# Antibody variants at the surface of NsrR

NsrR is a bacterial helix-turn-helix transcriptional repressor that senses nitric oxide. The site considered here was made mostly of helices and loops, with acidic and basic side chains lying among small hydrophobic patches.

Target sequence: MQLTSFTDYGLRALIYLASLPEGELTSITKVTEIYNVSRNHMVKIINKLGQLGYIETVRGKNGGIRLGKSAESIIVGDVVRAIEPLQIVNCSLDFCHITPACRLKGVLADAREAFLAELDKYTLLTLVEDNAPLLNLLSNPNKL

The binder was an antibody Fv with a heavy chain (HC) and a light chain (LC), each numbered sequentially rather than by an antibody scheme. Residues without a chain label belong to the target.

Starting design: VH: QVQLQESGPGLVKPSQTLSLTCSFSGFSLSSRYIKVGWIRQPSGKGLEWLAYIRSGGEAEYNPSLKSRLTISKDTSKNQVSLKITSVTAADTAVYFCARIRRGMFDYWGQGTLVTVSS VL: DIQMTQSTSSLSASVGDRVTITCRASQRIGHLLAWYQQKPGKAVKLLIYSADKLQSGVPSRFSGSGSGTDYTLTISSLQQEDFATYFCQQSKDTPWTFGQGTKLEIK

A model of the two together, with the target as the first chain:
């Protein structure tokens, strides 16, 4: 099982912003350089996270982007709920004729909630605090 | 050994400004992950968060009181101060300062009683 | 604002009992929940942080559990020094808010 690339790089963008000093601005260009990802893809991600309040865009000559709320208040599970499509199976009548009696949908809904409940144990702060190896890697562009 | 201690006037007249100081030891307000904040408790009542301040000087306030609150720091003295303007009897409470890590108040002062009375 | 509710305001128990105190958030707060102990004339003491992690220096008879909106503080074998008022607190959103407290009385 793999998160979509939108969610994956959304979380990575938030991790980078959380690694910066409180209130420090950066740019979409810097984020794309760190992760070696297309600007068009990153712009869509940043815009979505901005709509959700996780990223703040500061306009003007010395503007940029930063976290829209404190890293210690951003629960990883909440971000995933907001930006990851989480339907595991198609139980519509157009797709599955046993849907009226199908227990599989309920079982998979429980499994999805268990996955999200585990992510609810972590904030962006818990991913970045006291993590010197991460800070060192974030200072170097991705060269994969 | 983290310690915090509040100091304040004890008695304040209505409409005056209440000034409180938190002196702390065993840590400094230099880490981006540590804050110092204020909580109050009226007699026989629950706890109400008032404000916190970060190492960089950025503050957050309880919106219900924001227009009357000012929090500030003096990093060289390991002190954080709170001012509440235009006090009334409703501001009578025990006032605590506390260290904050990860949004949790991990060490508290003993509290100081402030009474607002004519 | 996130409201924190402790449905029991007062609770009586005997030394040696297992005691459970509950707390409910008006919306999901994840693990951003703490428990505090307050005794008359004493500084408030953090017991549990991050919903289920024991603060240093707190006896192991205290434990926390729960996630989402429903949380529990448990004292596995009540001691006489545990007579106090217990508060939960959320740190997901400002204003950070506390439950109204549960006073634990020893029979």
């Amino acid at each position: 099982m793999q998160l979509t690339s939108f969610t994956d790089y959304g979380l990575r963008a938030l991790i980078y912003l959380a690694s910066l000093p409180e209130g420090e601005l950066t740019s979409i260009t810097k984020v794309t350089e760190i992760y070696n990802v297309s600007r068009n893809h990153m712009v869509k991600i940043i815009n979505k996270l901005g709509q959700l309040g996780y990223i703040e865009t500061v306009r003007g000559k010395n503007g940029g982007i930063r976290l829209g709320k404190s890293a210690e208040s951003i629960i990883v599970g909440d971000v995933v709920r907001a930006i990851e499509p989480l339907q595991i199976v198609n139980c519509s009548l157009d797709f599955c004729h046993i849907t009226p009696a199908c227990r599989l949908k309920g079982v998979l809904a429980d499994a999805r909630e268990a996955f999200l409940a585990e992510l609810d144990k972590y904030t962006l702060l818990t991913l970045v605090e006291d993590n010197a190896p991460l800070l060192n890697l974030l200072s170097n562009p991705n060269k994969l | 050994q983290v310690q915090l201690q509040e100091s304040g006037p004890g008695l304040v007249k209505p409409s005056q400004t209440l000034s409180l100081t938190c002196s702390f030891s065993g840590f400094s307000l230099s880490s981006r992950y540590i804050k110092v904040g204020w909580i109050r408790q009226p007699s026989g009542k629950g706890l109400e968060w008032l404000a916190y301040i970060r190492s960089g000087g950025e503050a957050e306030y309880n919106p219900s009181l924001k227009s009357r609150l000012t929090i500030s720091k003096d990093t060289s003295k390991n002190q954080v101060s709170l001012k509440i303007t235009s006090v009334t009897a409703a501001d009578t409470a025990v006032y605590f300062c506390a260290r904050i890590r990860r949004g949790m108040f991990d060490y508290w002062g003993q509290g100081t009683l402030v009474t607002v009375s004519s | 604002d996130i409201q924190m509710t402790q449905s029991t305001s007062s609770l009586s128990a005997s030394v040696g009992d297992r005691v459970t105190i509950t707390c409910r958030a008006s919306q999901r707060i994840g693990h951003l929940l703490a428990w505090y102990q307050q005794k008359p004339g004493k500084a408030v003491k953090l017991l549990i942080y991050s919903a289920d992690k024991l603060q240093s220096g707190v006896p192991s008879r205290f434990s926390g559990s729960g996630s989402g909106t429903d949380y529990t503080l448990t004292i596995s074998s009540l001691q006489q020094e545990d007579f106090a008022t217990y508060f939960c607190q959320q740190s997901k959103d400002t204003p950070w808010t506390f439950g109204q407290g549960t006073k634990l009385e020893i029979k």

All effects on binding described here, like the structures behind them, were computed by a structure prediction model and not measured at the bench. Each design added a mutation to the running best and replaced it only by scoring above it.

## CDR-H1, CDR-H3 and the light-chain loops

HC Arg32→Val, in CDR-H1, was predicted to be damaging relative to the starting design. The arginine had hydrogen-bonded to the backbone of Ala18, Ser19 and Leu20, where a target helix runs into a loop. The variant could not be placed with confidence, so its contacts were unknown, but valine's short side chain has no donor to offer those backbone carbonyls.

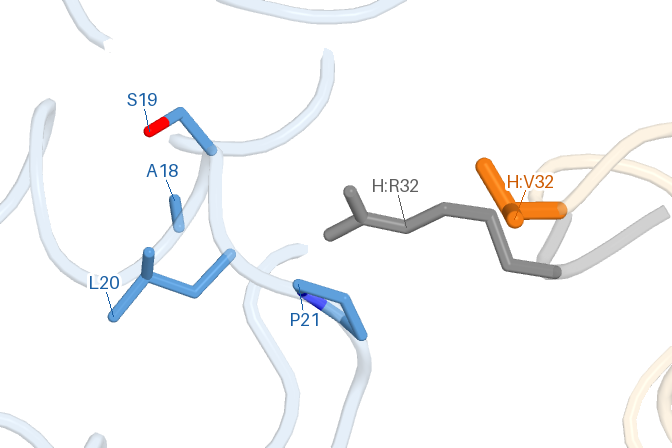
HC Arg32→Val is shown near Ala18, Ser19 and Leu20, with the old side chain gray, the new one orange and target residues blue. Dashes in these pictures mark polar contacts in a single prediction; a bond that most other predictions lack is treated as absent in the text.

LC Arg28→Glu, in CDR-L1, scored below the starting design. The arginine had formed a salt bridge with Asp78 while lying against the like-charged Arg81. Glutamate might have suited Arg81, but it would also have faced Asp78 with a negative charge. No reliable structure emerged, so it is only an inference that the pairing with Asp78 mattered more.

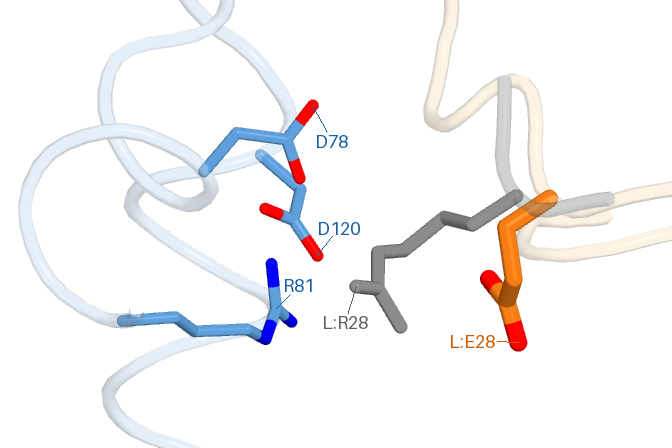
LC Arg28→Glu is shown with Asp78, Arg81 and Asp120.

With HC Arg102→Leu, in CDR-H3, the antibody was predicted to bind worse. The arginine had made a salt bridge with Glu129, which an uncharged hydrocarbon side chain cannot reproduce. That was the likely cost, although the leucine's position remained uncertain.

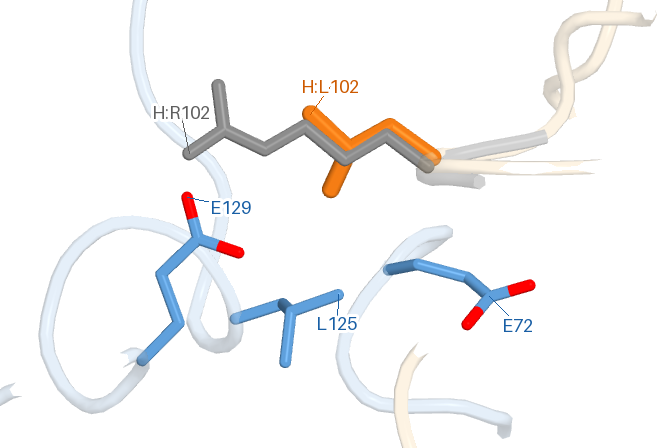
HC Arg102→Leu appears with Glu72, Leu125 and Glu129.

LC Lys92→Trp, in CDR-L3, was expected to hurt. Lysine has a greasy stem and a charged tip, and here it had both rested against Ile75 and paired with Asp78. The model gave no trustworthy arrangement for tryptophan, whose rigid ring offers hydrophobic surface but no charge for the aspartate.

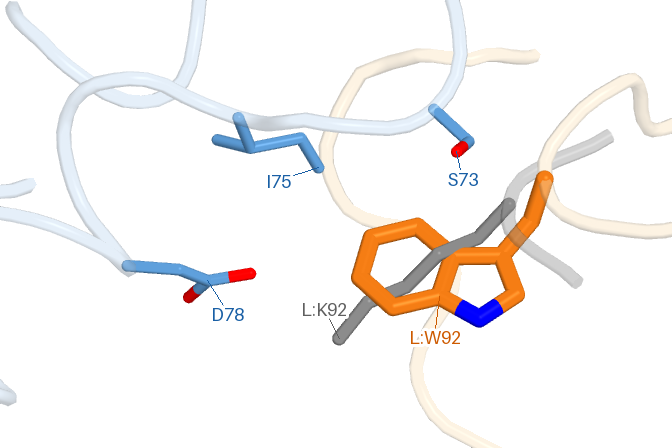
LC Lys92→Trp is drawn beside Ser73, Ile75 and Asp78.

The design carrying LC Gly30→His scored below the running best. This CDR-L1 glycine had only grazed Ile75 and Asp120, and the histidine's contacts could not be established, so contacts did not explain the result. The loop may have needed glycine's small size or its backbone freedom.

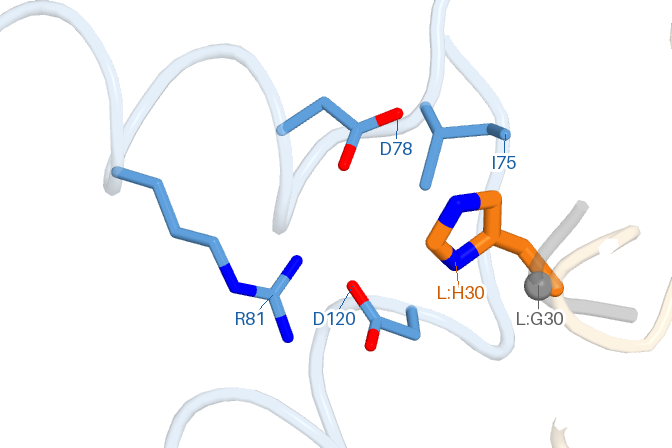
LC Gly30→His is shown among Ile75, Asp78, Arg81 and Asp120.

HC Arg102→Tyr was predicted to be damaging. Tyrosine can donate a hydrogen bond to a carboxylate, but no dependable complex was obtained to show one. A neutral hydroxyl was apparently a poor substitute for the salt bridge with Glu129.

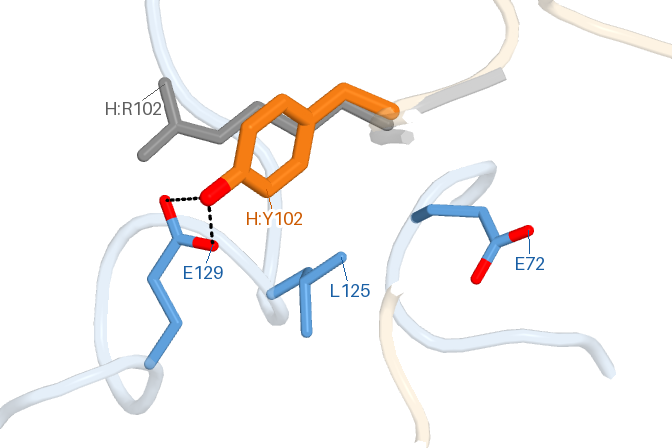
HC Arg102→Tyr is drawn with Glu72, Leu125 and Glu129.

HC Arg32→Leu gave a design predicted to bind worse. Its geometry was unresolved, but leucine, though longer than valine, is equally unable to replace the arginine's hydrogen bonds to Ala18, Ser19 and Leu20. Together, these substitutions suggested that this stretch of target backbone needed a polar partner.

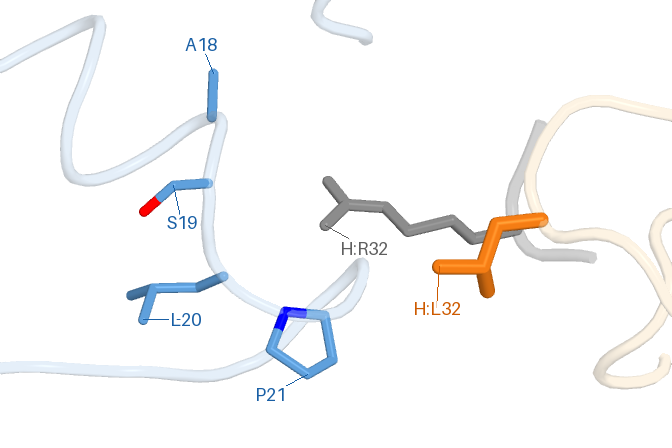
HC Arg32→Leu appears beside Ala18, Ser19, Leu20 and Pro21.

HC Arg102→His was expected to hurt. Histidine is shorter than arginine and mostly uncharged at neutral pH, so it probably could not sustain the salt bridge with Glu129. The prediction was too uncertain to show what it did instead.

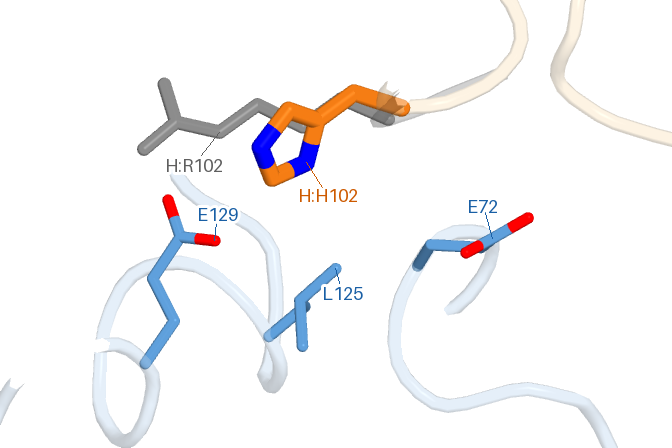
HC Arg102→His is shown near Glu72, Leu125 and Glu129.

HC Tyr33→Arg, in CDR-H1, scored below the running best. The tyrosine had lain against Leu125 and Glu129, whereas the arginine could not be reliably located. A nearby acid does not guarantee a gain from positive charge, and the broad aromatic ring may have covered this partly hydrophobic surface better.

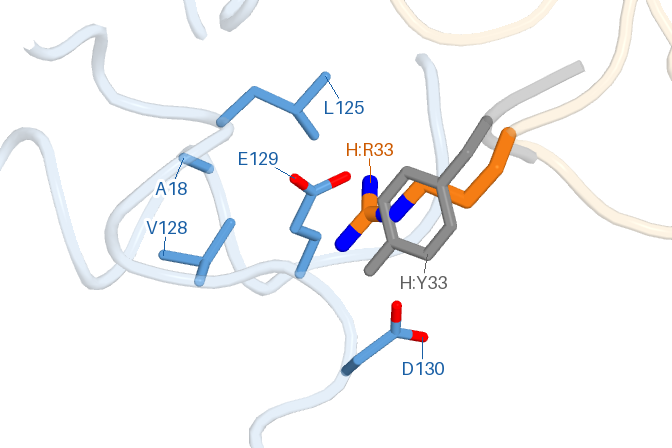
HC Tyr33→Arg is drawn with Ala18, Leu125, Val128, Glu129 and Asp130.

HC Arg102→Lys was predicted to be tolerated, scoring about level with the starting design. Lysine kept the salt bridge with Glu129. Set beside leucine, tyrosine and histidine, this pointed to positive charge on a long side chain as the useful feature. The mutation was not carried forward, and the starting design remained the running best.

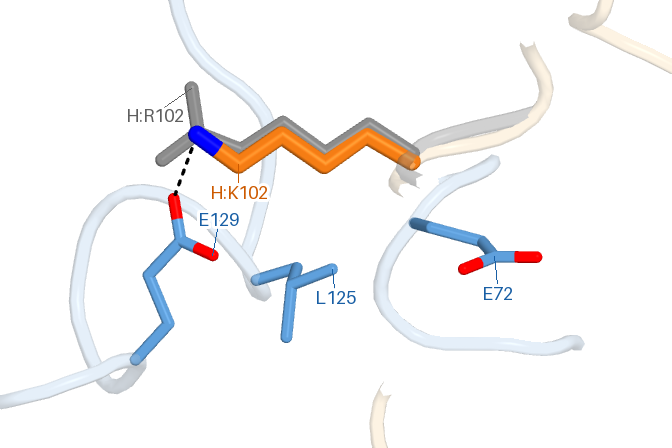
HC Arg102→Lys appears with Glu72, Leu125 and Glu129.

## CDR-H2 beside Glu22 and Ser70

HC Arg54→Asn was predicted to be advantageous, and this design became the running best. The arginine had packed against Glu22 and formed a salt bridge with it. Asparagine kept the packing and made a hydrogen bond instead.

Elsewhere, HC Lys35 gained a hydrogen bond to Ser70, and HC Glu58 gained both a hydrogen bond to the Gly23 backbone and a salt bridge with Arg66. HC Arg32 lost its bond to the Ala18 backbone. The shorter side chain may have let CDR-H2 settle more closely against the target, repaying the loss of a salt bridge through its neighbours.

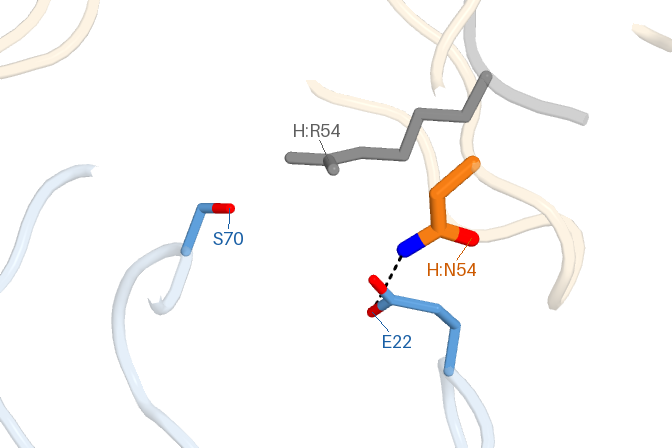
HC Arg54→Asn is shown with Glu22 and Ser70.

Added to that design, HC Tyr52→Trp scored above it and was also carried forward. Both rings made only glancing contact with Ser70, so the local contacts did not account for the gain. Farther away, HC Tyr33 acquired a backbone hydrogen bond to Glu22 and packing against Val128, while HC Gly103 lost a backbone hydrogen bond to Glu72. The larger ring may have acted indirectly, by adjusting how the loops sat.

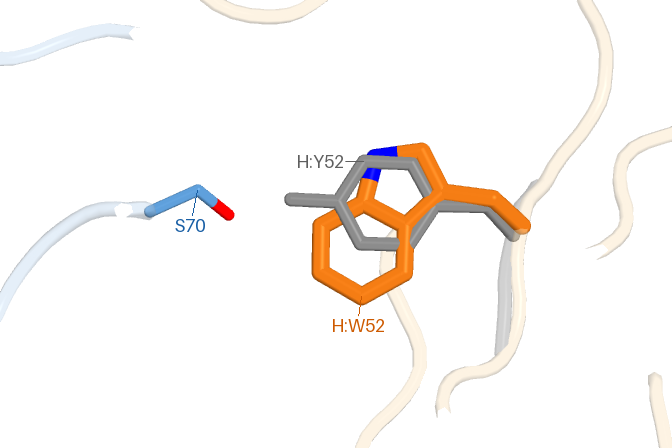
HC Tyr52→Trp is drawn beside Ser70.

## CDR-L3 and CDR-H3

LC Trp96→Val, in CDR-L3, was predicted to bind far worse than the new running best. The tryptophan had merely brushed Glu72 and Ser73, too little to explain so large a drop, and the variant yielded no credible binding geometry. Residues at this end of CDR-L3 often pack between the antibody's domains, so removing the ring may have undermined the loops.

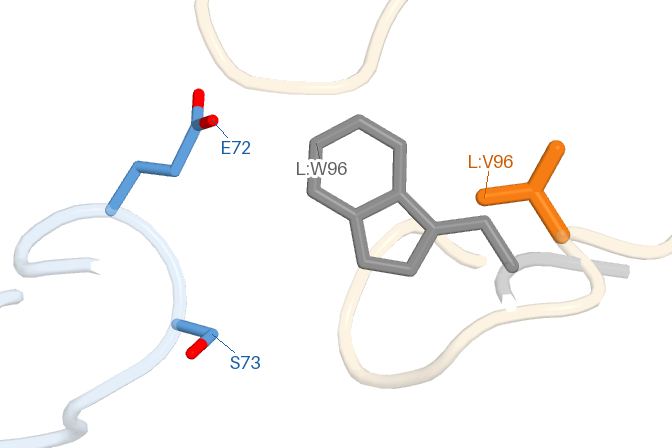
LC Trp96→Val appears near Glu72 and Ser73.

HC Arg102→Lys, tried again with both CDR-H2 mutations present, scored far below the running best. By now the arginine lay against Leu125 as well as pairing with Glu129, and this time the lysine variant could not be confidently positioned. The adjusted interface may have depended on arginine's flat guanidinium group as well as its charge. A substitution tolerated in one background need not be tolerated in another.

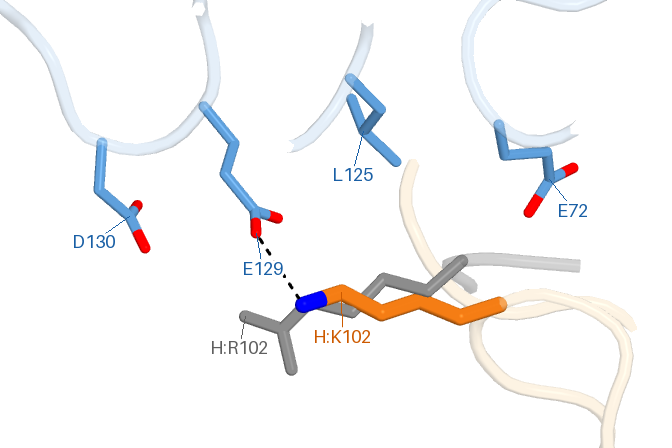
HC Arg102→Lys is shown with Glu72, Leu125, Glu129 and Asp130.

LC Ser91→Tyr, in CDR-L3, was expected to hurt severely. The serine had hydrogen-bonded to Ser73 through its own backbone, which tyrosine could in principle also do. The much larger side chain may have displaced the loop, though there was no reliable structure in which to check this.

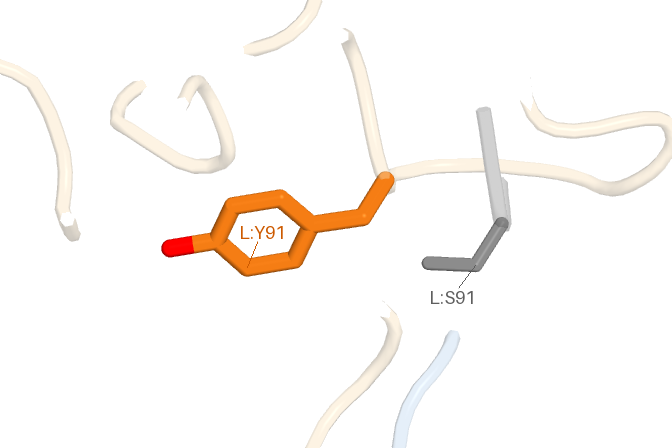
LC Ser91→Tyr is shown with no target residue close enough to be drawn.

## CDR-H2 and CDR-L1

HC Ser55→Asn, in CDR-H2, was predicted to be tolerated, with essentially no change, and was not kept. Either residue only skimmed Glu22. Elsewhere, LC Trp96 gained packing against Glu72, and HC Glu58 was no longer close to the like-charged Glu22. However, the hydrogen bonds from HC Lys35 to Ser70 and from HC Asn54 to Glu22 disappeared, so gains and losses plausibly cancelled.

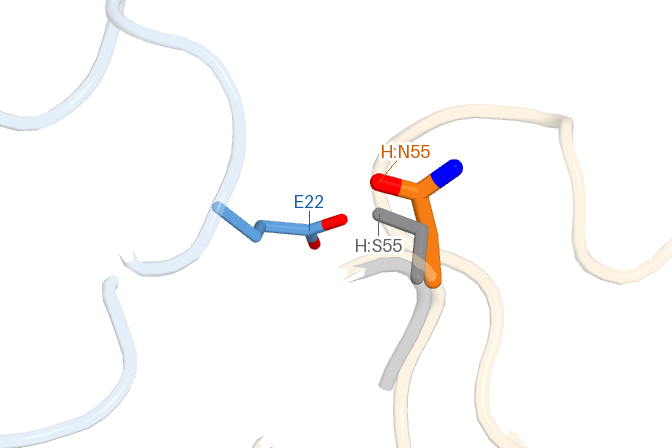
HC Ser55→Asn is drawn next to Glu22.

LC Leu32→Val, in CDR-L1, was expected to help, and it joined the running best. Leucine had packed against Ser73 and Ile75, and the smaller valine kept only Ile75. Around it, LC Lys92 regained packing against Ile75, as did LC Arg28 against Arg81. LC His31 now bonded to the Asp120 backbone through its own backbone instead of its side chain. Trimming the leucine may have let these neighbours fit more snugly.

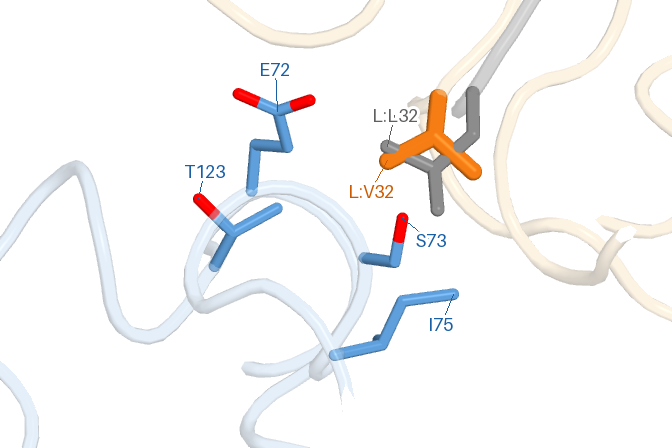
LC Leu32→Val appears with Glu72, Ser73, Ile75 and Thr123.

## The interface as a whole

The best design overall carried HC Tyr52→Trp + HC Arg54→Asn + LC Leu32→Val. It was predicted to bind far better than the starting design, although confidence in its modelled interface was only moderate.

Final design: VH: QVQLQESGPGLVKPSQTLSLTCSFSGFSLSSRYIKVGWIRQPSGKGLEWLAWINSGGEAEYNPSLKSRLTISKDTSKNQVSLKITSVTAADTAVYFCARIRRGMFDYWGQGTLVTVSS VL: DIQMTQSTSSLSASVGDRVTITCRASQRIGHVLAWYQQKPGKAVKLLIYSADKLQSGVPSRFSGSGSGTDYTLTISSLQQEDFATYFCQQSKDTPWTFGQGTKLEIK

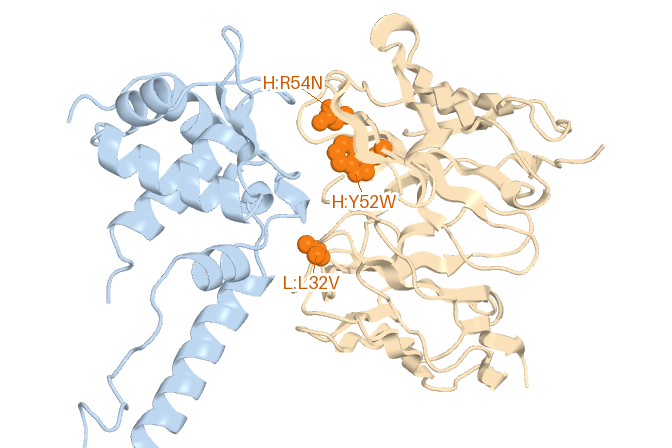
The final complex is shown with the target pale blue, the binder pale orange and the side chains that differ from the start as orange spheres.

Against this surface of NsrR, the predictions favored long, positively charged side chains facing Asp78 and Glu129: LC Arg28 and LC Lys92 for the former, and HC Arg102 for the latter. They also favored a hydrogen-bond donor, HC Arg32, at the backbone around Ser19, and an aromatic ring, HC Tyr33, over Leu125 and Val128. Further salt bridges joined HC Lys35 to Glu72, HC Glu58 to Arg66, HC Arg101 to Asp130 and LC Asp93 to Lys69, but no mutation tested them.

Around these anchors, the preferred residues were a compact polar one at HC position 54 beside Glu22, a large aromatic one at HC position 52, and a small hydrophobic one at LC position 32 against Ile75. The predictions argued against removing or reversing the tested charges facing Asp78 and Glu129, putting an aliphatic residue at HC position 32, or exchanging HC Tyr33 for arginine. They also disfavored bulky rings in place of LC Gly30 or LC Ser91, shrinking LC Trp96 and, once CDR-H2 had changed, even lysine in place of HC Arg102.